The target was a bacterial toxin, or possibly one domain of it. Its site was a mostly helical surface, joined by a short strand and loop at the start of the chain, and the binder was a nanobody.

Target sequence: MSGYQLLPAAVRDVESIWDYIERNWGVKQAEAYLRQIQHAIESVAEHSDFGKRRADIAPVYYSIAVGSHVVFFRIEDGIVVVRVLHQRMDPRAHKLL

Starting nanobody: QVQLQESGGGLVQAGGSLRLSCAASGTILLIKATGWYRQAPGKERELVASITSTGGTNYADSVKGRFTISRDNAKNTVYLQMNSLKPEDTAVYYCAVRPRGASSGPDGYSYWGQGTQVTVSS

Predicted complex (target, then binder):
Amino acid sequence: MSGYQLLPAAVRDVESIWDYIERNWGVKQAEAYLRQIQHAIESVAEHSDFGKRRADIAPVYYSIAVGSHVVFFRIEDGIVVVRVLHQRMDPRAHKLL
Amino acid sequence: QVQLQESGGGLVQAGGSLRLSCAASGTILLIKATGWYRQAPGKERELVASITSTGGTNYADSVKGRFTISRDNAKNTVYLQMNSLKPEDTAVYYCAVRPRGASSGPDGYSYWGQGTQVTVSS
Repeated sequence: MSGYQLLPAAVRDVESIWDYIERNWGVKQAEAYLRQIQHAIESVAEHSDFGKRRADIAPVYYSIAVGSHVVFFRIEDGIVVVRVLHQRMDPRAHKLL
Repeated sequence: QVQLQESGGGLVQAGGSLRLSCAASGTILLIKATGWYRQAPGKERELVASITSTGGTNYADSVKGRFTISRDNAKNTVYLQMNSLKPEDTAVYYCAVRPRGASSGPDGYSYWGQGTQVTVSS
């Protein structure tokens, strides 16, 4: 049991991040970056108070920064990762579930 | 660093059904595809079904229409539902993972479970 899951949009975000990093810096850098993202997700799954509350987006949304990205999630029975967006993207301009 | 734990094997009469489970743990964001392979005594290991991280599926011709692969993301578990089982389905079934960046095809599957026996009697 992982204590978290990724919604389909977040899975697609991770795929896009992998493709971009692998193309520009290779497989080893892409692996290290995804491990970093997973570690951040696991930290908020273990201790949800590590997440930043994002009531500016919606009452039940939280985020945690990792590298050049921000993981957006909800807290339910564990955490549900909604999106993983580049830190320069405006989450209000992107579709969130 | 992906760990796989299989379950659900056993003995079943021809025409029966079984559901195999493959629970994944470790660095699961690195999983690109999960496959079920089988190996009968004296035969080569063969791919039965696979599912990608985005949901694409593939099946061996010998099991199309009878077997279904699926994933429960909340449990990080991949299932193989096996219906209309035949004696020729008797084999050890292995769950395997192809990580991101690995080559396509069987050589890219680098994480393996211990296997679960499926025996179909007539």

Every structure and binding outcome described here was computed, not measured. Residues are numbered sequentially along each chain, not by an antibody scheme.

In the starting model, the nanobody's CDR1 loop lay against target Leu6, Leu34, Arg35, Ile37 and Gln38, while all three CDRs converged on target Glu15. Each variant was made from the parent sequence, meaning the best design up to that point.

## Variant 1

Gly26Ala/Lys32Arg/Ser53Thr changed a glycine whose backbone hydrogen-bonded to target Gln38, a lysine salt-bridged to target Glu15, and a serine hydrogen-bonded to that glutamate. Under these changes, predicted affinity fell sharply. The variant had no reliable pose, and the loss could not be assigned to any one change.

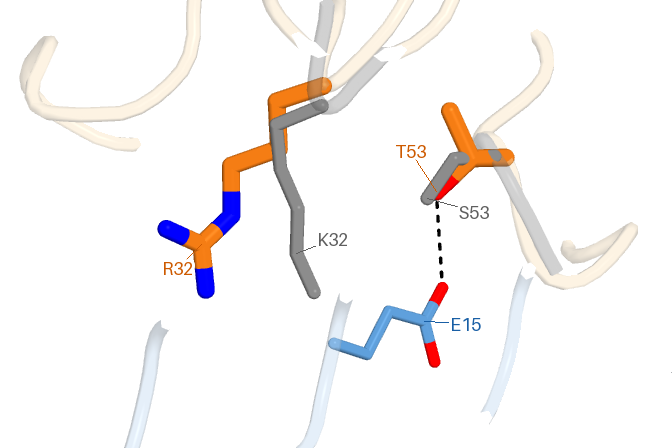
Ser53Thr and Lys32Arg beside target Glu15, with old side chains in gray, new ones in orange and target residues in blue. In every panel, a dashed line is a polar contact in that particular model; only those that persist from model to model count as bonds in the text.

## Variant 2

Gly26Asn/Thr54Asn replaced the same glycine and a CDR2 threonine that rested against target Glu15. Against the parent sequence, predicted binding favored the parent by a wide margin. No convincing complex emerged. Both variants so far had removed Gly26, suggesting that CDR1 might need glycine's backbone freedom, though neither isolated it.

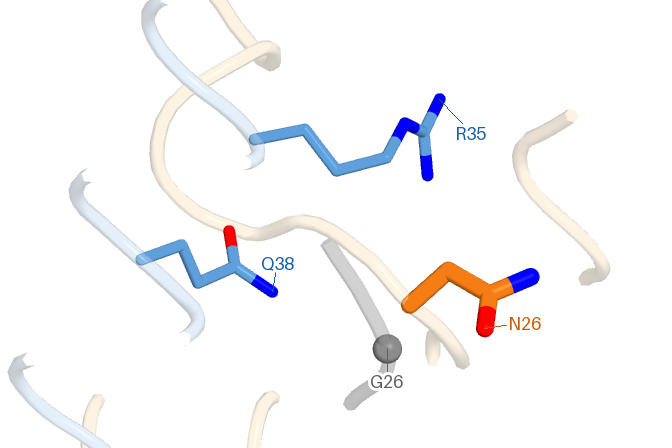
Gly26Asn near target Arg35 and Gln38.

## Variant 3

Thr54Lys/Arg100Glu altered that threonine and a CDR3 arginine that paired with target Glu15 and lay against Trp18. In predicted binding, the variant was severely impaired. It could not be placed with confidence. A carboxylate at position 100 would plausibly repel Glu15, although Lys54 may also have contributed.

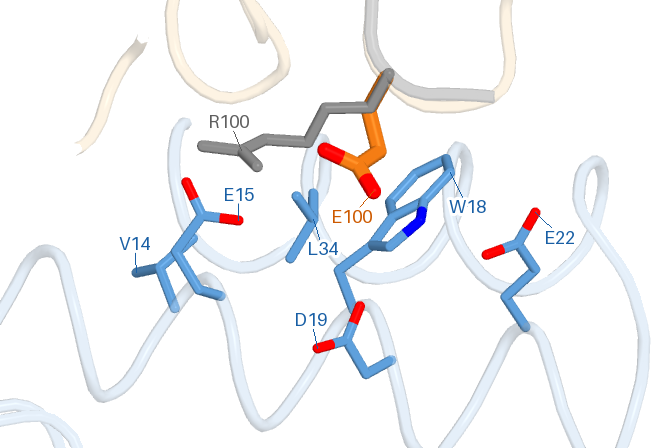
Arg100Glu, overlaid on the parent's pose, with target Glu15, Trp18, Asp19 and Glu22.

## Variant 4

Leu30Asp changed a CDR1 leucine nestled against target Glu31, Leu34 and Arg35. Under this change, modelled affinity moved downward. The aspartate sat close to Glu31, and binder Asn76 lost its hydrogen bond to target Ser2. Exchanging hydrophobic packing for charge repulsion was the likely cost.

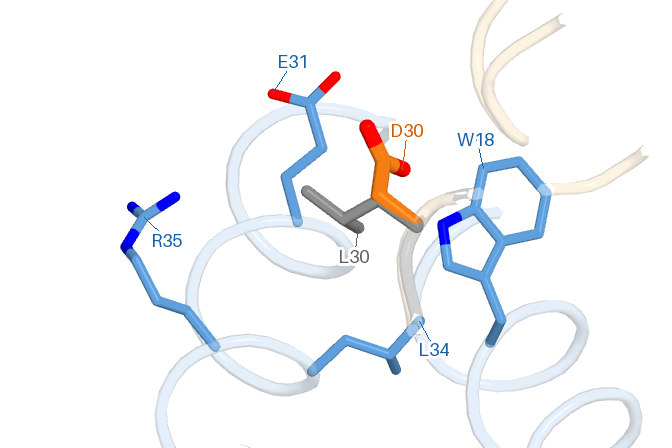
Leu30Asp among target Trp18, Glu31, Leu34 and Arg35.

## Variant 5

Thr27Trp replaced a CDR1 threonine that hydrogen-bonded to target Arg35. Compared with the parent sequence, the advantage in predicted binding went to the variant. The tryptophan lay against target Arg35 and Gln38, and its broad ring probably gained more by covering these long side chains than the hydrogen bond had supplied. Thr27Trp was carried forward.

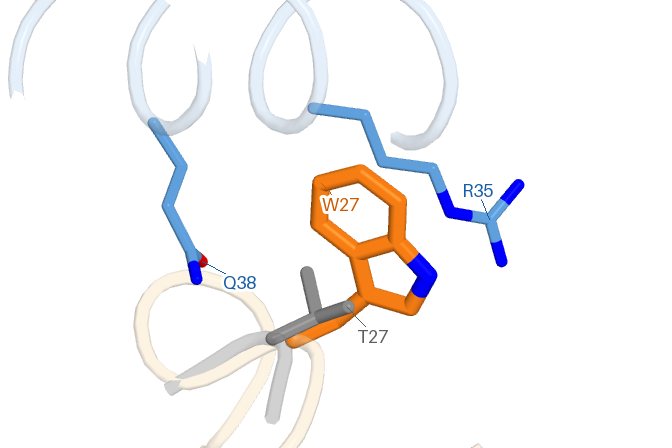
Thr27Trp with target Arg35 and Gln38.

## Variant 6

Lys32Asn/Gly101Ser changed the lysine paired with target Glu15 and a CDR3 glycine that only grazed target Trp18, Glu22 and Val27. For binding, the variant was predicted to be much impaired. Asn32 scarcely reached Glu15, and Ser101 remained at the margin. The missing salt bridge was the likeliest cause, though the changes were not separated.

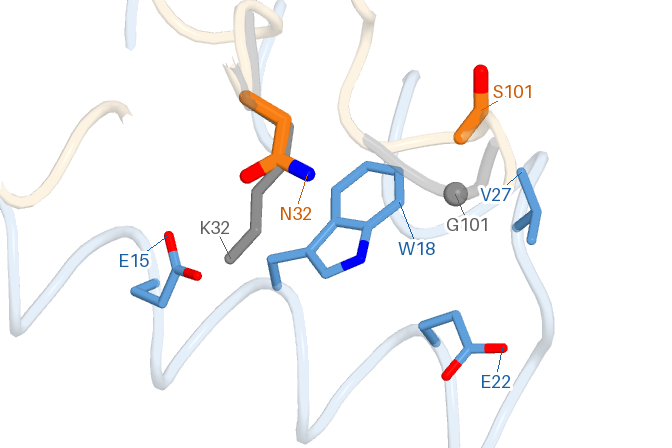
Gly101Ser and Lys32Asn with target Glu15, Trp18, Glu22 and Val27.

## Variant 7

Trp27Gln removed the ring covering target Arg35 and Gln38. With this change, expected affinity dropped. Glutamine still leaned on Arg35 but no longer on Gln38, consistent with a benefit from spanning both.

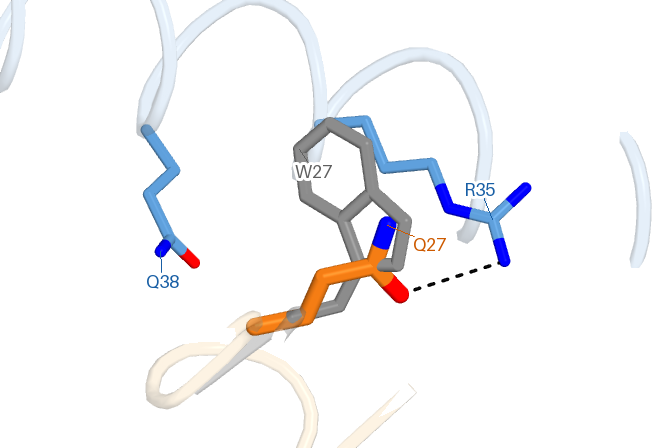
Trp27Gln beside target Arg35 and Gln38.

## Variant 8

Ser53Asn changed a CDR2 serine that, in the current parent's model, only brushed target Val11 and Glu15. Between variant and parent sequence, computed binding strongly favored the parent. Asparagine made the same faint contacts, so the interface offered no explanation for so large a loss.

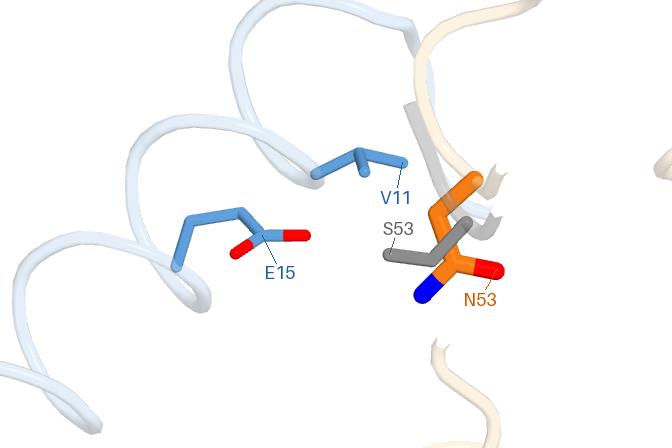
Ser53Asn near target Val11 and Glu15.

## Variant 9

Arg100Phe replaced the arginine that bridged to target Glu15 and rested on Trp18. Predicted binding was essentially unchanged. Phenylalanine packed against target Glu15, Trp18 and Leu34; meanwhile binder Ile28 gained contact with target Tyr4, and binder Leu29 lost contact with target Leu6. Added packing may have offset the lost salt bridge. The parent kept Arg100.

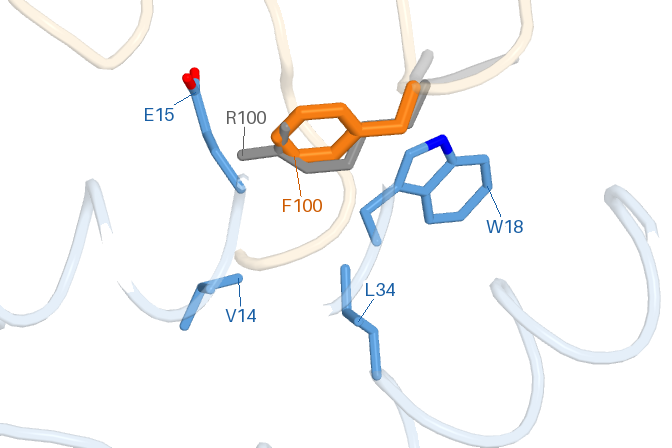
Arg100Phe with target Val14, Glu15, Trp18 and Leu34.

## Variant 10

Trp27Glu put an acid in place of the tryptophan lying on target Arg35 and Gln38. Under this change, computed affinity declined. Glutamate touched Arg35 and formed a salt bridge with it, but the packing against Gln38 was gone. An ion pair, which must compete with water, was apparently worth less here than the ring's coverage.

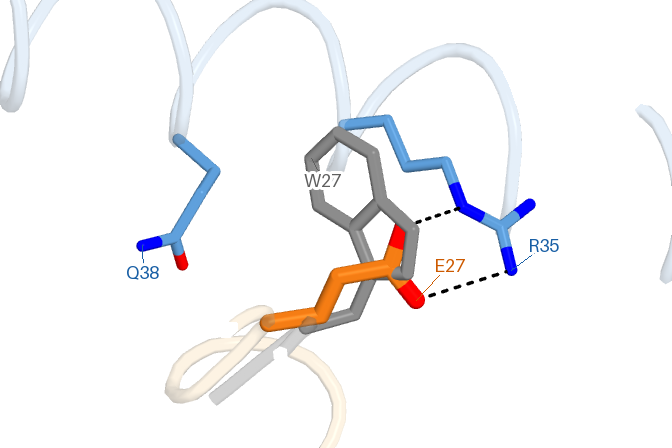
Trp27Glu next to target Arg35 and Gln38.

## Variant 11

Ile28Leu/Leu29Thr/Arg100Tyr changed two CDR1 residues whose backbones hydrogen-bonded to target Gln38, plus the arginine at target Glu15 and Trp18. The Leu29 side chain also sat among target Leu6, Ile37 and Gln38. Set against this variant, the parent sequence held a large advantage in predicted binding. No dependable pose was found. Since an aromatic ring had been tolerated at position 100, suspicion fell on CDR1, particularly the small, polar threonine facing a hydrophobic patch.

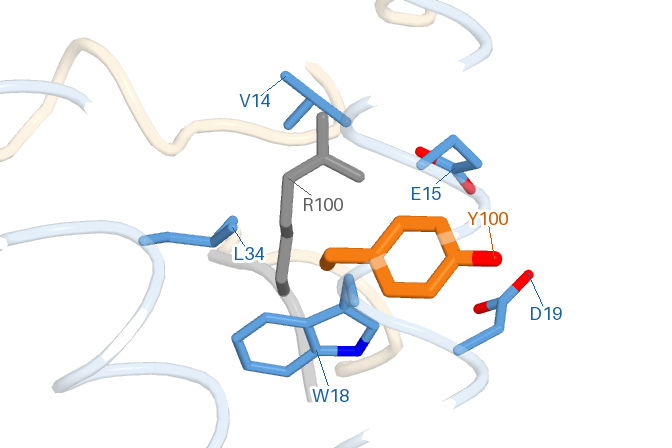
Arg100Tyr, overlaid on the parent's pose, with target Glu15, Trp18 and Leu34.

## Variant 12

Trp27Phe/Leu29Ile/Gly101Thr altered the tryptophan on target Arg35 and Gln38, the leucine at target Leu6 and Ile37, and the glycine near target Trp18. In modelled binding, the variant was impaired. Phe27 extended to target Glu31 and Leu34, Ile29 added Leu34, and Thr101 met target Val27 and Glu31. However, binder Leu30 lost its packing against Glu31, Leu34 and Arg35, so the new side chains may have displaced a more useful neighbor.

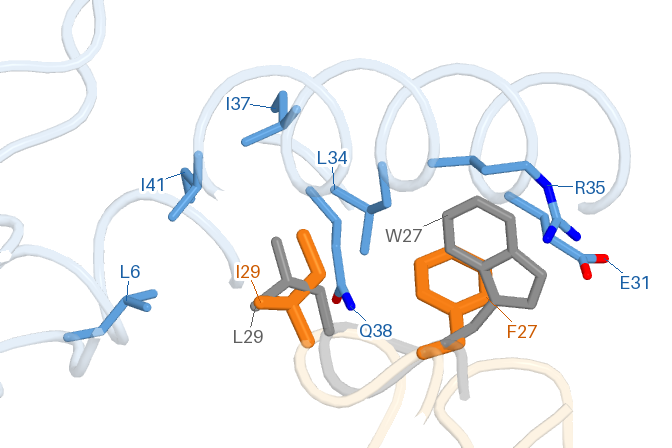
Leu29Ile and Trp27Phe with target Leu6, Glu31, Leu34, Arg35, Ile37 and Gln38.

## Variant 13

Lys32Arg/Arg100Lys exchanged the basic residues salt-bridged to target Glu15, of which Arg100 also touched Trp18. Under this swap, predicted affinity moved upward. The bridges persisted, and Lys100 reached target Leu34 as well as Trp18. With charge conserved, a better fit was the probable reason, though neither change could be credited alone. Both were carried forward, and Arg32 now seemed a less likely culprit in variant 1.

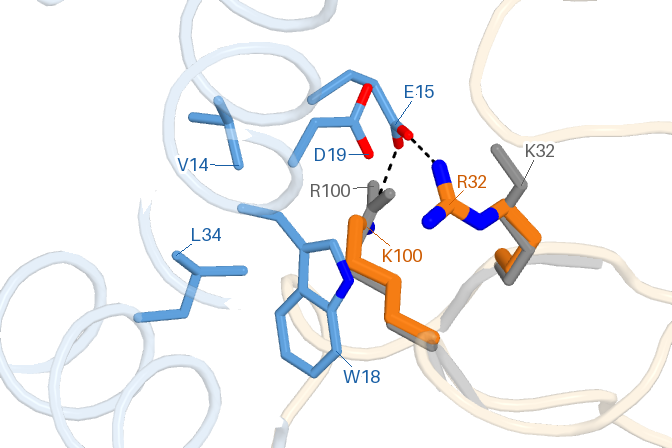
Arg100Lys and Lys32Arg with target Glu15, Trp18 and Leu34.

## Variant 14

Ile28Val/Gly101Ser/Ser103Arg changed the isoleucine whose backbone bonded to target Gln38, the glycine skimming target Trp18, and a CDR3 serine with no persistent target contact. Versus the parent sequence, the variant had the advantage in expected binding. Val28 kept the backbone bond, Ser101 settled against Trp18, and binder Lys100 added packing against target Glu15, while Arg103 found no steady partner. A snugger CDR3 may have helped, but no change was isolated. This variant became the parent sequence.

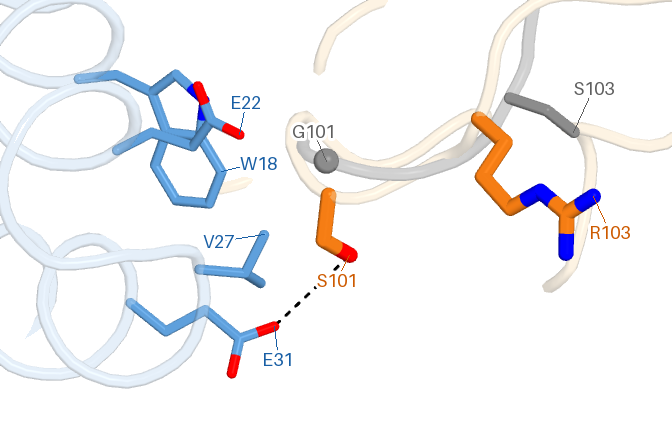
Gly101Ser and Ser103Arg with target Trp18, Glu22, Val27 and Glu31.

## Variant 15

Val28Leu/Leu29Phe enlarged two residues bonded through their backbones to target Gln38, including the leucine seated against target Leu6 and Ile37. Binding was predicted to be greatly impaired. The model gave no trustworthy pose. The patch may have been too tight for phenylalanine, but Leu28, shared with variant 11, could equally have been responsible.

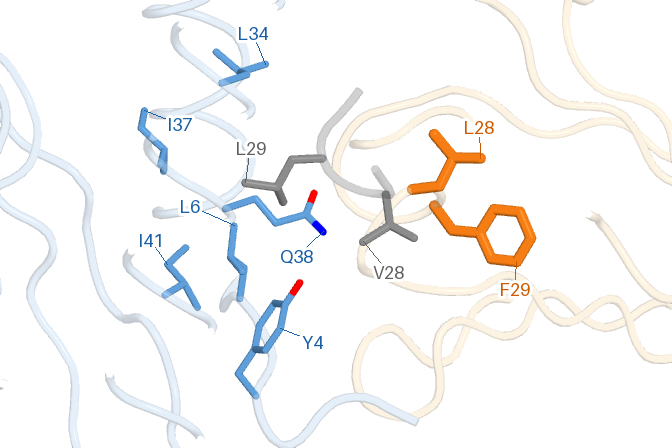
Leu29Phe and Val28Leu, overlaid on the parent's pose, with target Tyr4, Leu6, Ile37, Gln38 and Ile41.

## Variant 16

Arg32Tyr replaced the arginine paired with target Glu15. Under this change, modelled affinity fell steeply. The nanobody adopted a different pose, with Tyr32 against target Trp18 and Glu31 and hydrogen-bonded to the latter. Together with variant 6, this suggested that a positive charge at position 32 helped anchor the interface.

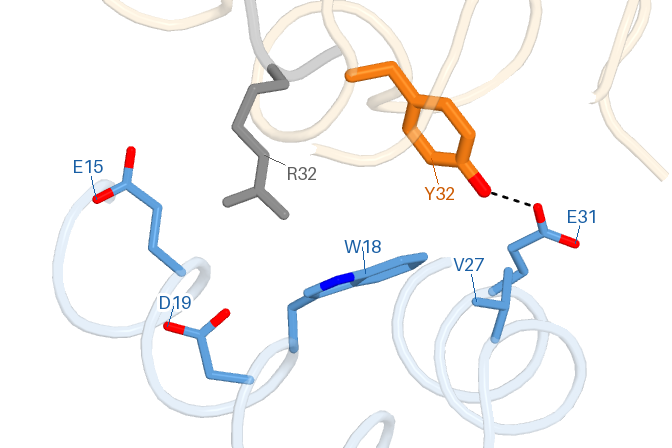
Arg32Tyr with target Glu15, Trp18 and Glu31.

## The final design

The best design was variant 14, which carried Thr27Trp/Ile28Val/Lys32Arg/Arg100Lys/Gly101Ser/Ser103Arg. It was predicted to bind far better than the starting nanobody, with a confidently modelled interface.

Final sequence: QVQLQESGGGLVQAGGSLRLSCAASGWVLLIRATGWYRQAPGKERELVASITSTGGTNYADSVKGRFTISRDNAKNTVYLQMNSLKPEDTAVYYCAVRPKSARSGPDGYSYWGQGTQVTVSS

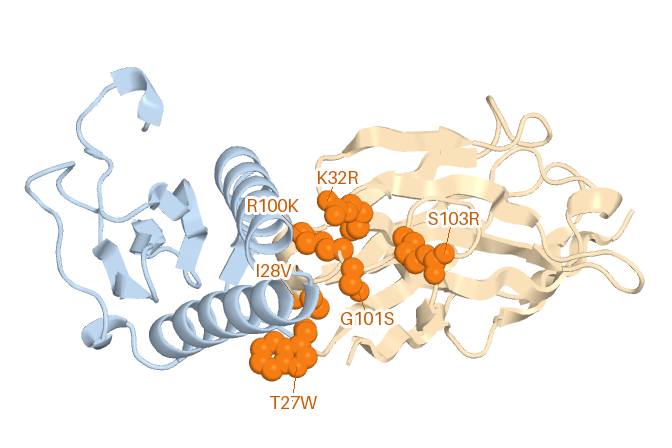
The final complex, with the target in pale blue, the binder in pale orange and side chains that differ from the start as orange spheres.

## What the predictions favored

CDR1 carried much of the interface, holding target Gln38 through the backbones of binder residues 26, 28 and 29. The predictions favored tryptophan at position 27 across target Arg35 and Gln38, leucine at 29 against target Leu6 and Ile37, and leucine at 30 among target Trp18, Glu31, Leu34 and Arg35. In the framework, Gln1 reached target Arg35, while Ala74 and Lys75 met the target's first few residues.

Around target Glu15, the preference was for a basic side chain at binder position 32 and serine at 53. Position 100 suited a side chain able to lie against target Trp18: phenylalanine matched arginine, and the best design used lysine, with serine beside it at 101.

The predictions argued against an acid at binder position 30, glutamine or glutamate at 27, an uncharged residue at 32 and asparagine at 53. More tentatively, because these came only in combination, they disfavored an acid at 100, leucine at 28, and replacing Gly26, Leu29 or Thr54.